A surface that mixes methionine, phenylalanine and valine with several arginines poses a double problem: a binder must cover nonpolar groups without stranding the charges beside them. This largely helical site belonged to a STAS/SEC14 domain-containing protein from an Anaerolineales bacterium, and the binder was a nanobody. All structures here were modeled, so every effect on binding is a prediction rather than a measurement.

Target sequence: MKLIEGRNGYLYVEYSEPYQFNNLVDMMNEVLVVCETESYQKFLVNISNMTGKVAPMERFELAVKGASLFLYKGKYAVVYRKEEINRFAETVSVNRGLNARIFSDMDEAMKWLGVNKEQ

Starting nanobody: QVQLVESGGGLVQPGGSLRLSCAASRSISDDDEIGWYRQAPGKERESVASHVPGSPANYADSVKGRFTISRDNAKNTVYLQMNSLKPEDTAVYYCTTFNEEKLEPSWGQGTQVTVSS

A model of the two together, with the target as the first chain:
């Protein structure tokens, strides 16, 4: 499943299909189109149900592309499986100026982002 | 810094084979991801083959079954065996090594492969 949905005060993005590099790049471009027509400052990206492994080189490339496309567009919380988090992609993104952080817990991500599920 | 130098490119007829080599100036760690990318004129650079230690090698759909990535860490060398070459395989081929403890991947300068009659 792929979902891009406006919520109260943030844009919710979900990808829960098997990992494919090009599918994630396509999703980034779709979010960018929404940003050209809607005014969002906070983004919640849920990939916690994405299956498969992201190779280190692809993780680097996704982080670089994400930072380039979304620089100065807001604050990003990414929710990913705990066993796959190694802070590398977060470091690459932040070093390039993106206001982003990766979490293994949806509630912690939303708290950091300053948003609420019920609204 | 690790320097990577590709060789083995050249002109080959459709259906032919080439073996690309990538010599590293320093040891390639057993933990490093290795890869081959290519860039045709006017196109973006694309992944062709990659290998993360402990996992099966990964290939672009367009080369699956025809290309094989390998490494010989004792020789600090990465290889790409290219069989059944097609005109659409014409590109500059780049080798890479990467480890997430580094901030940036290492890239070679590239070697030209031209598939033409």
């Amino acid at each position: 499943m792929k979902l891009i949905e406006g919520r109260n005060g943030y844009l919710y993005v979900e990808y829960s299909e098997p990992y494919q590099f090009n599918n994630l790049v396509d999703m980034m471009n779709e979010v960018l189109v929404v940003c050209e027509t809607e005014s969002y400052q906070k983004f919640l990206v849920n990939i916690s149900n994405m299956t498969g492994k992201v190779a280190p080189m692809e993780r680097f490339e996704l982080a670089v592309k994400g930072a380039s496309l979304f620089l100065y567009k807001g604050k990003y919380a990414v929710v990913y499986r705990k066993e796959e988090i190694n802070r590398f992609a977060e470091t690459v993104s932040v070093n390039r100026g993106l206001n982003a952080r990766i979490f293994s817990d949806m509630d912690e991500a939303m708290k950091w982002l300053g948003v609420n599920k019920e609204q | 810094q690790v320097q990577l130098v590709e060789s083995g490119g050249g002109l080959v007829q459709p259906g032919g084979s080439l073996r690309l080599s990538c010599a590293a100036s320093r040891s390639i760690s057993d933990d490093d991801e290795i890869g081959w990318y290519r860039q045709a004129p006017g196109k973006e650079r694309e992944s062709v083959a990659s290998h993360v230690p402990g996992s099966p090698a990964n290939y672009a759909d367009s080369v699956k079954g025809r290309f094989t990535i390998s490494r010989d860490n004792a020789k600090n060398t990465v290889y790409l065996q290219m069989n059944s070459l097609k005109p659409e395989d014409t590109a500059v081929y780049y080798c890479t090594t990467f480890n997430e403890e580094k901030l940036e991947p290492s890239w070679g300068q590239g070697t030209q492969v031209t598939v033409s009659s």

Residues were numbered sequentially along each chain, without an antibody numbering scheme. All mutations were in the binder, and each variant was built on, and compared with, the running best.

E104V, in CDR3, was predicted to destabilize the complex. It exchanged an acid for a branched nonpolar group, but neither this variant nor the starting design docked convincingly, so no contact could explain the difference.

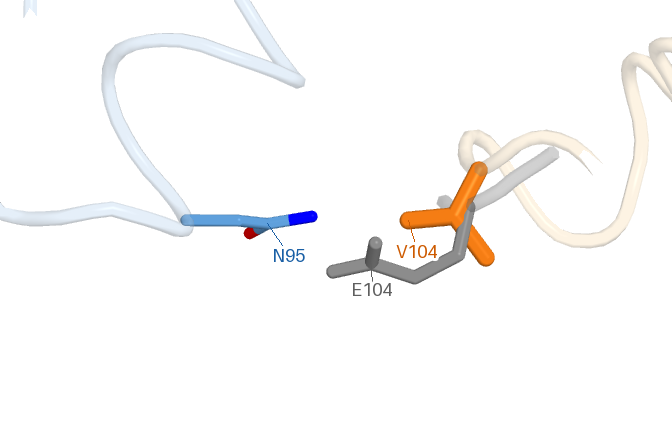
E104V near target Asn95, with the old side chain gray, the new one orange and target residues blue. In every panel, a dashed line is a polar contact in that particular model; the description keeps to bonds found in a majority of the models.

E33L in CDR1 with E100N in CDR3 gave weaker predicted binding. Two negative charges were removed together, and with the placement still uncertain, their effects could not be separated.

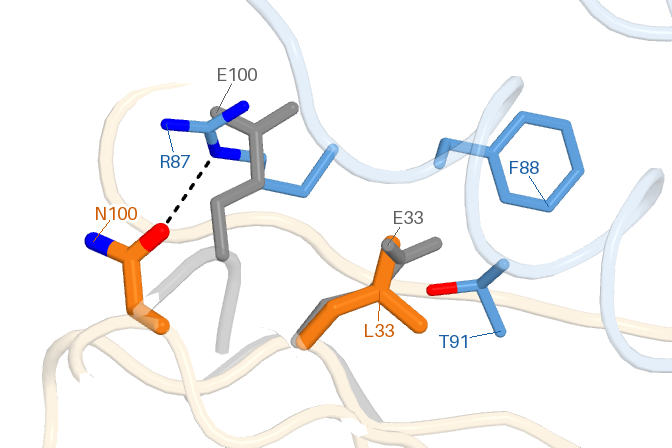
E33L and E100N with target Arg87, Phe88 and Thr91.

P105L also weakened predicted binding. Leucine lifted proline's backbone restraint in CDR3 and added bulk, but no dependable binding mode emerged.

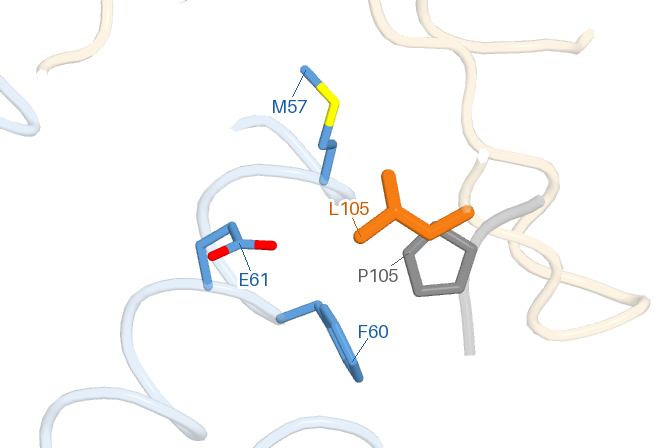
P105L with target Met57, Phe60 and Glu61.

L103V and P105T together were predicted to destabilize the complex. Both put β-branched side chains into CDR3, which can restrict a loop, though the models were too uncertain to show a cause.

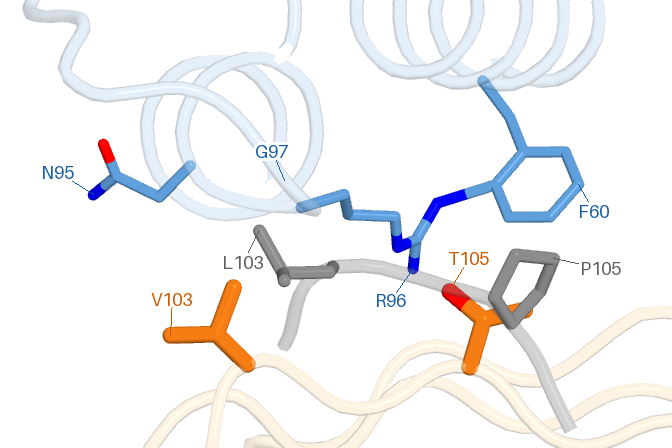
L103V and P105T with target Phe60, Asn95 and Arg96.

With E104F, predicted binding was weaker. An aromatic ring, like valine before it, failed to improve on glutamate or settle the binder's position.

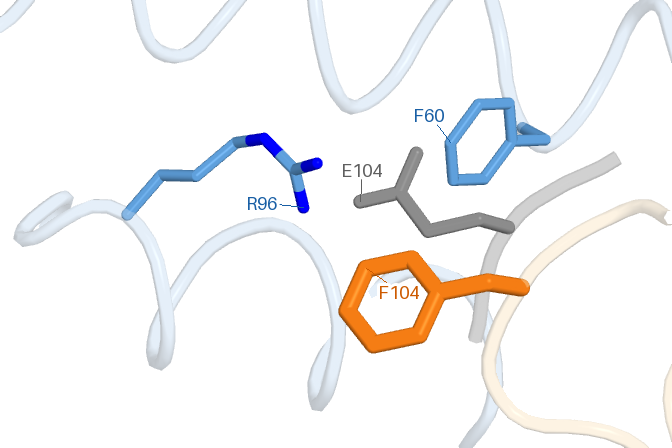
E104F with target Phe60 and Arg96.

F98L, in CDR3, lowered the predicted binding strength. The side chain stayed hydrophobic while losing its ring, and there were no trustworthy contacts to compare.

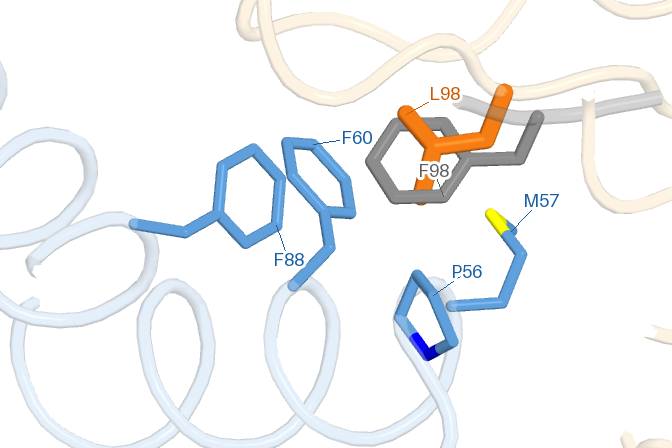
F98L with target Pro56, Met57, Phe60 and Phe88.

E33D with E100D was predicted to destabilize the complex. Each acid kept its charge but lost a methylene of reach. The docking remained unresolved, as did the reason.

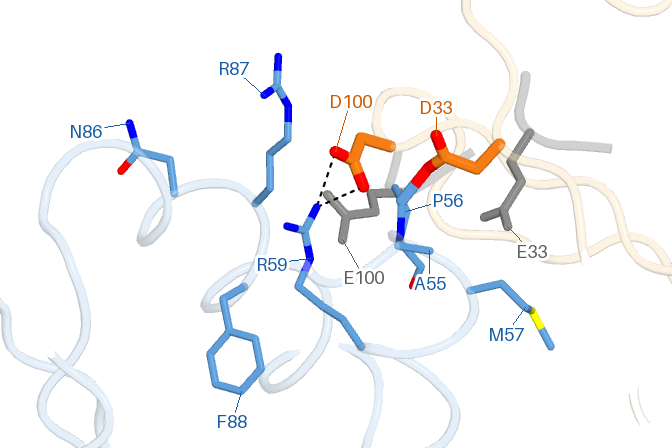
E33D and E100D with target Pro56, Met57, Arg59 and Phe88.

P105E led to weaker predicted binding. A flexible, charged residue replaced proline without yielding a credible placement, so the starting design remained the running best.

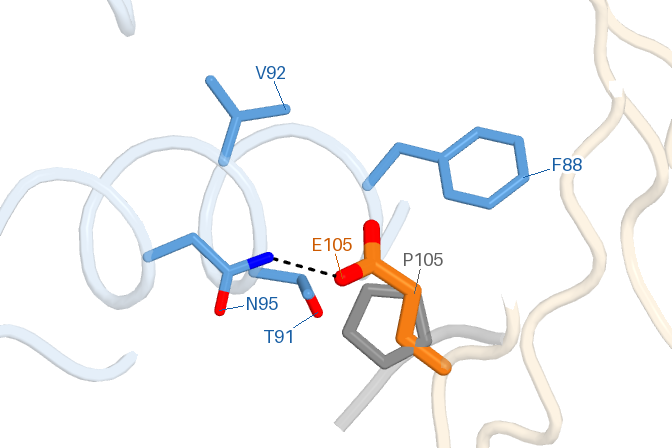
P105E with target Phe88, Thr91, Val92 and Asn95.

P105A was predicted to stabilize the complex and became the running best. The binder now adopted a recognizable pose, in which Ala105 just grazed the target's Met57. So light a contact hardly explained the gain. Since leucine, glutamate and threonine (the last alongside L103V) had not helped, the position plausibly needed a freer backbone combined with a very small side chain.

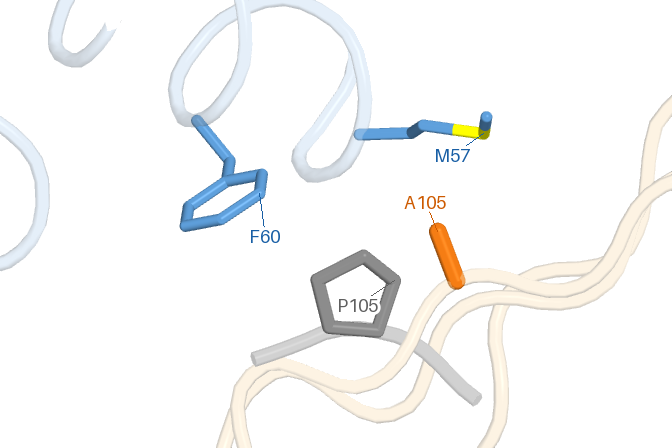
P105A with target Met57 and Phe60.

E33Y with S50G, in CDR2, made predicted binding much weaker, and the pose became unreliable. The binder's Glu33 had rested against target Pro56 and hydrogen-bonded to the backbone of Met57, while its Ser50 had brushed target Ala55. A bulky ring may have disrupted that arrangement, or glycine may have loosened CDR2.

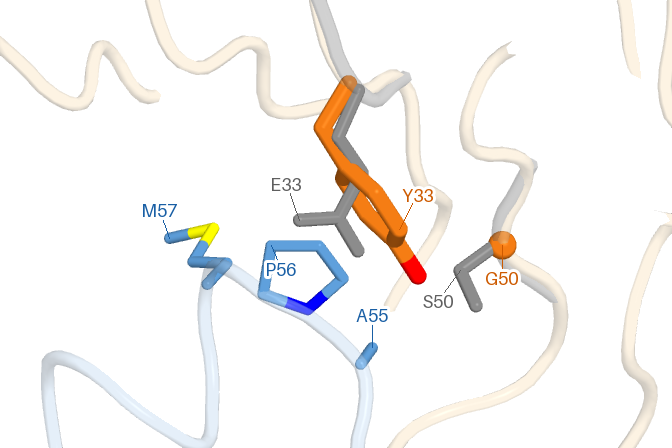
E33Y and S50G with target Ala55, Pro56 and Met57.

F98Y with E100K was predicted to destabilize the complex severely, leaving no well-defined pose. The binder's Phe98 had lain against target Pro56, Met57 and Phe60, and its Glu100 had formed a salt bridge with target Arg59 while touching Phe88. Tyrosine may have forced a hydroxyl into nonpolar surroundings, and lysine would have faced a like charge. Either could account for the loss.

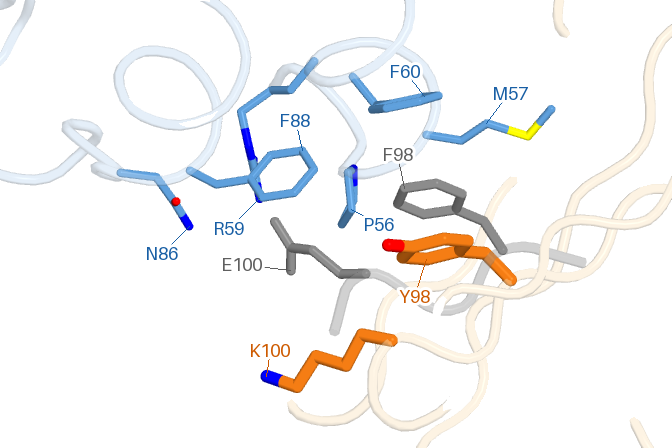
F98Y and E100K with target Pro56, Met57, Arg59, Phe60 and Phe88.

S55E in CDR2 with L103E in CDR3 strengthened predicted binding, and both were carried forward. Binder position 55 had no persistent target contact before or after. Glu103 kept leucine's packing against target Phe60 and Phe88 and added a salt bridge to Arg96. Glutamate's methylenes can lie along aromatic rings while its tip reaches a charge, which made L103E the likelier contributor, although it was not tested alone.

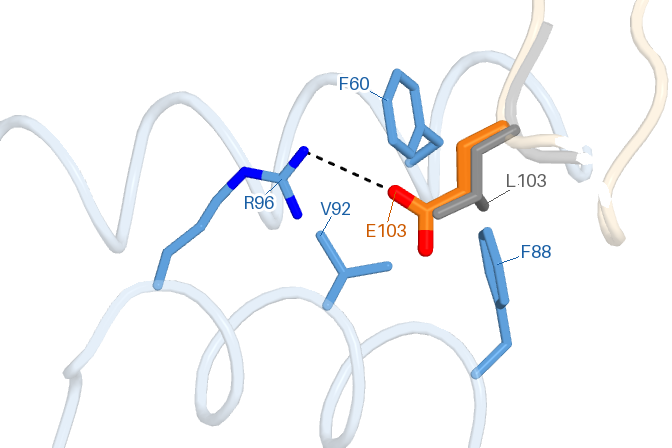
L103E with target Phe60, Phe88, Val92 and Arg96.

S50A with E103D gave far weaker predicted binding, and the binder no longer docked reliably. Aspartate may have been too short both to cover target Phe60 and Phe88 and to reach Arg96. However, binder Ser50, which had lightly touched target Ala55, lost its hydroxyl at the same time, so length was not proven to be the cause.

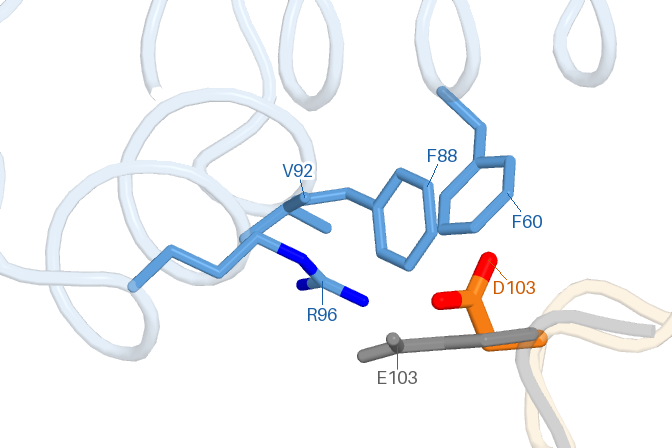
E103D with target Phe60, Phe88, Val92 and Arg96.

E100Y with E101R, both in CDR3, was predicted to destabilize the complex. Tyr100 kept the contact with target Phe88 but gave up the salt bridge to Arg59. Binder position 101 made no lasting contact as either residue. The lost ion pair, or the added positive charge near an arginine-rich surface, may have been responsible.

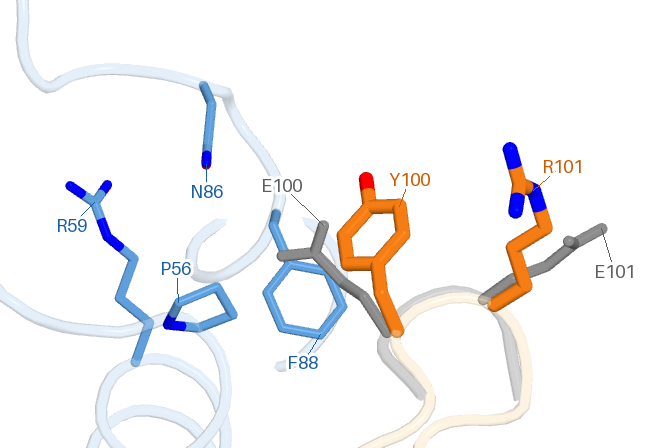
E100Y and E101R with target Pro56, Arg59, Asn86 and Phe88.

After V52I in CDR2 and F98M, predicted binding was much weaker and the placement became uncertain. The binder's Val52 had packed against target Pro56, and its Phe98 against Pro56, Met57, Phe60 and Phe88. Both replacements were still hydrophobic, which suggested a problem of shape, from extra bulk at 52 or a lost ring at 98 in this setting.

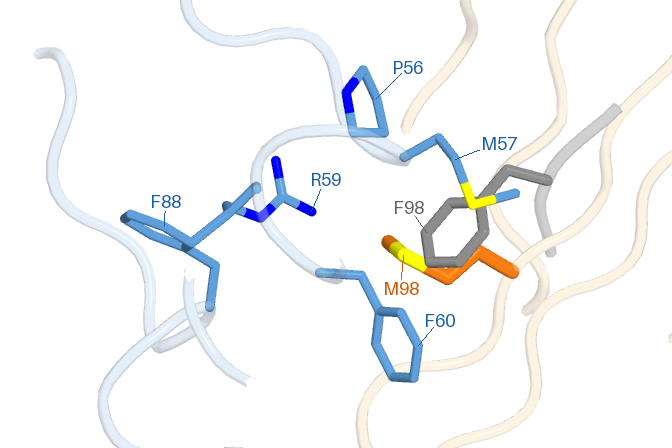
F98M with target Pro56, Met57, Phe60 and Phe88.

F98M with E100Y was predicted to stabilize the complex, and this variant became the running best. Met98 retained target Pro56, Met57 and Phe60 but released Phe88. Tyr100 gave up the Arg59 salt bridge and spread across target Phe60, Phe88, Thr91 and Val92.

The pose shifted as well. Binder Glu33 left target Pro56 and the Met57 backbone to pack on Phe88. The binder's framework Tyr37 switched its hydrogen bond from target Glu58 to the Met57 backbone, and binder Asp30 gained a backbone hydrogen bond with target Arg87. Each mutation had earlier been part of a losing pair, so they may have depended on each other, with flexible methionine making room for the tyrosine ring. Their earlier partners could also have masked a benefit.

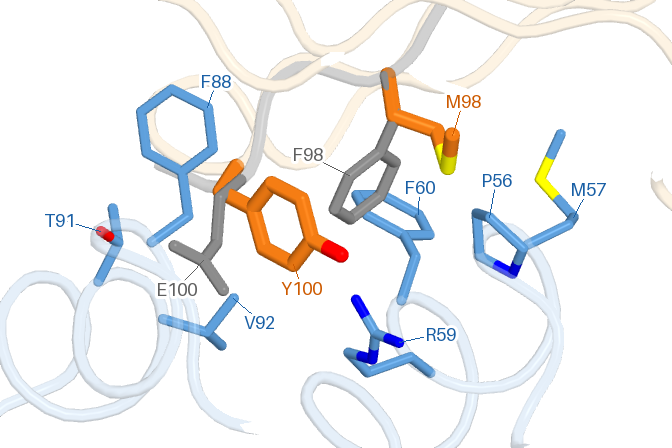
F98M and E100Y with target Pro56, Met57, Phe60, Phe88, Thr91 and Val92.

The best design overall carried S55E, F98M, E100Y, L103E and P105A. Its predicted binding was far stronger than that of the start, though the modeled interface was only moderately certain.

Final nanobody: QVQLVESGGGLVQPGGSLRLSCAASRSISDDDEIGWYRQAPGKERESVASHVPGEPANYADSVKGRFTISRDNAKNTVYLQMNSLKPEDTAVYYCTTMNYEKEEASWGQGTQVTVSS

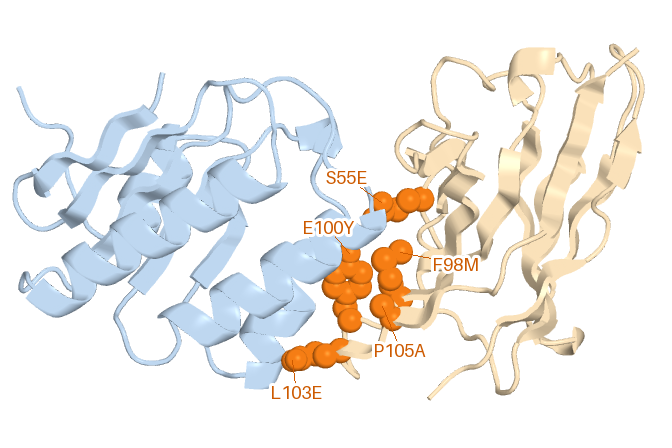
The whole final complex, with the target pale blue, the binder pale orange and the mutated side chains as orange spheres.

The predictions favored nonpolar cover over the target's Pro56, Met57, Phe60, Phe88 and Val92. On the binder, this meant flexible methionine at 98 together with tyrosine at 100, and a small alanine at 105, with Tyr37, Thr96 and Trp107 also enclosing target Met57. Position 103 favored a long acid, which ended up lying on target Val92 and pairing with Arg96, whereas the salt bridge to Arg59 was dispensable.

Around the target's Asn86, Arg87 and Phe88, the models favored packing by binder Glu33, Val52, Pro53 and Glu55. Hydrogen bonds involving backbone atoms tied binder Asp30, Pro53 and Glu55 to target Arg87, and binder Glu101 to target Asn95.

The predictions disfavored proline or larger replacements for alanine at binder position 105, valine or phenylalanine at 104, and leucine at 98, although these comparisons involved uncertain poses. Variants that shortened the acid at 103, placed positive charge at 100 or 101, or altered Glu33, Ser50 or Val52 also fared worse, but always with a second mutation that could share the blame.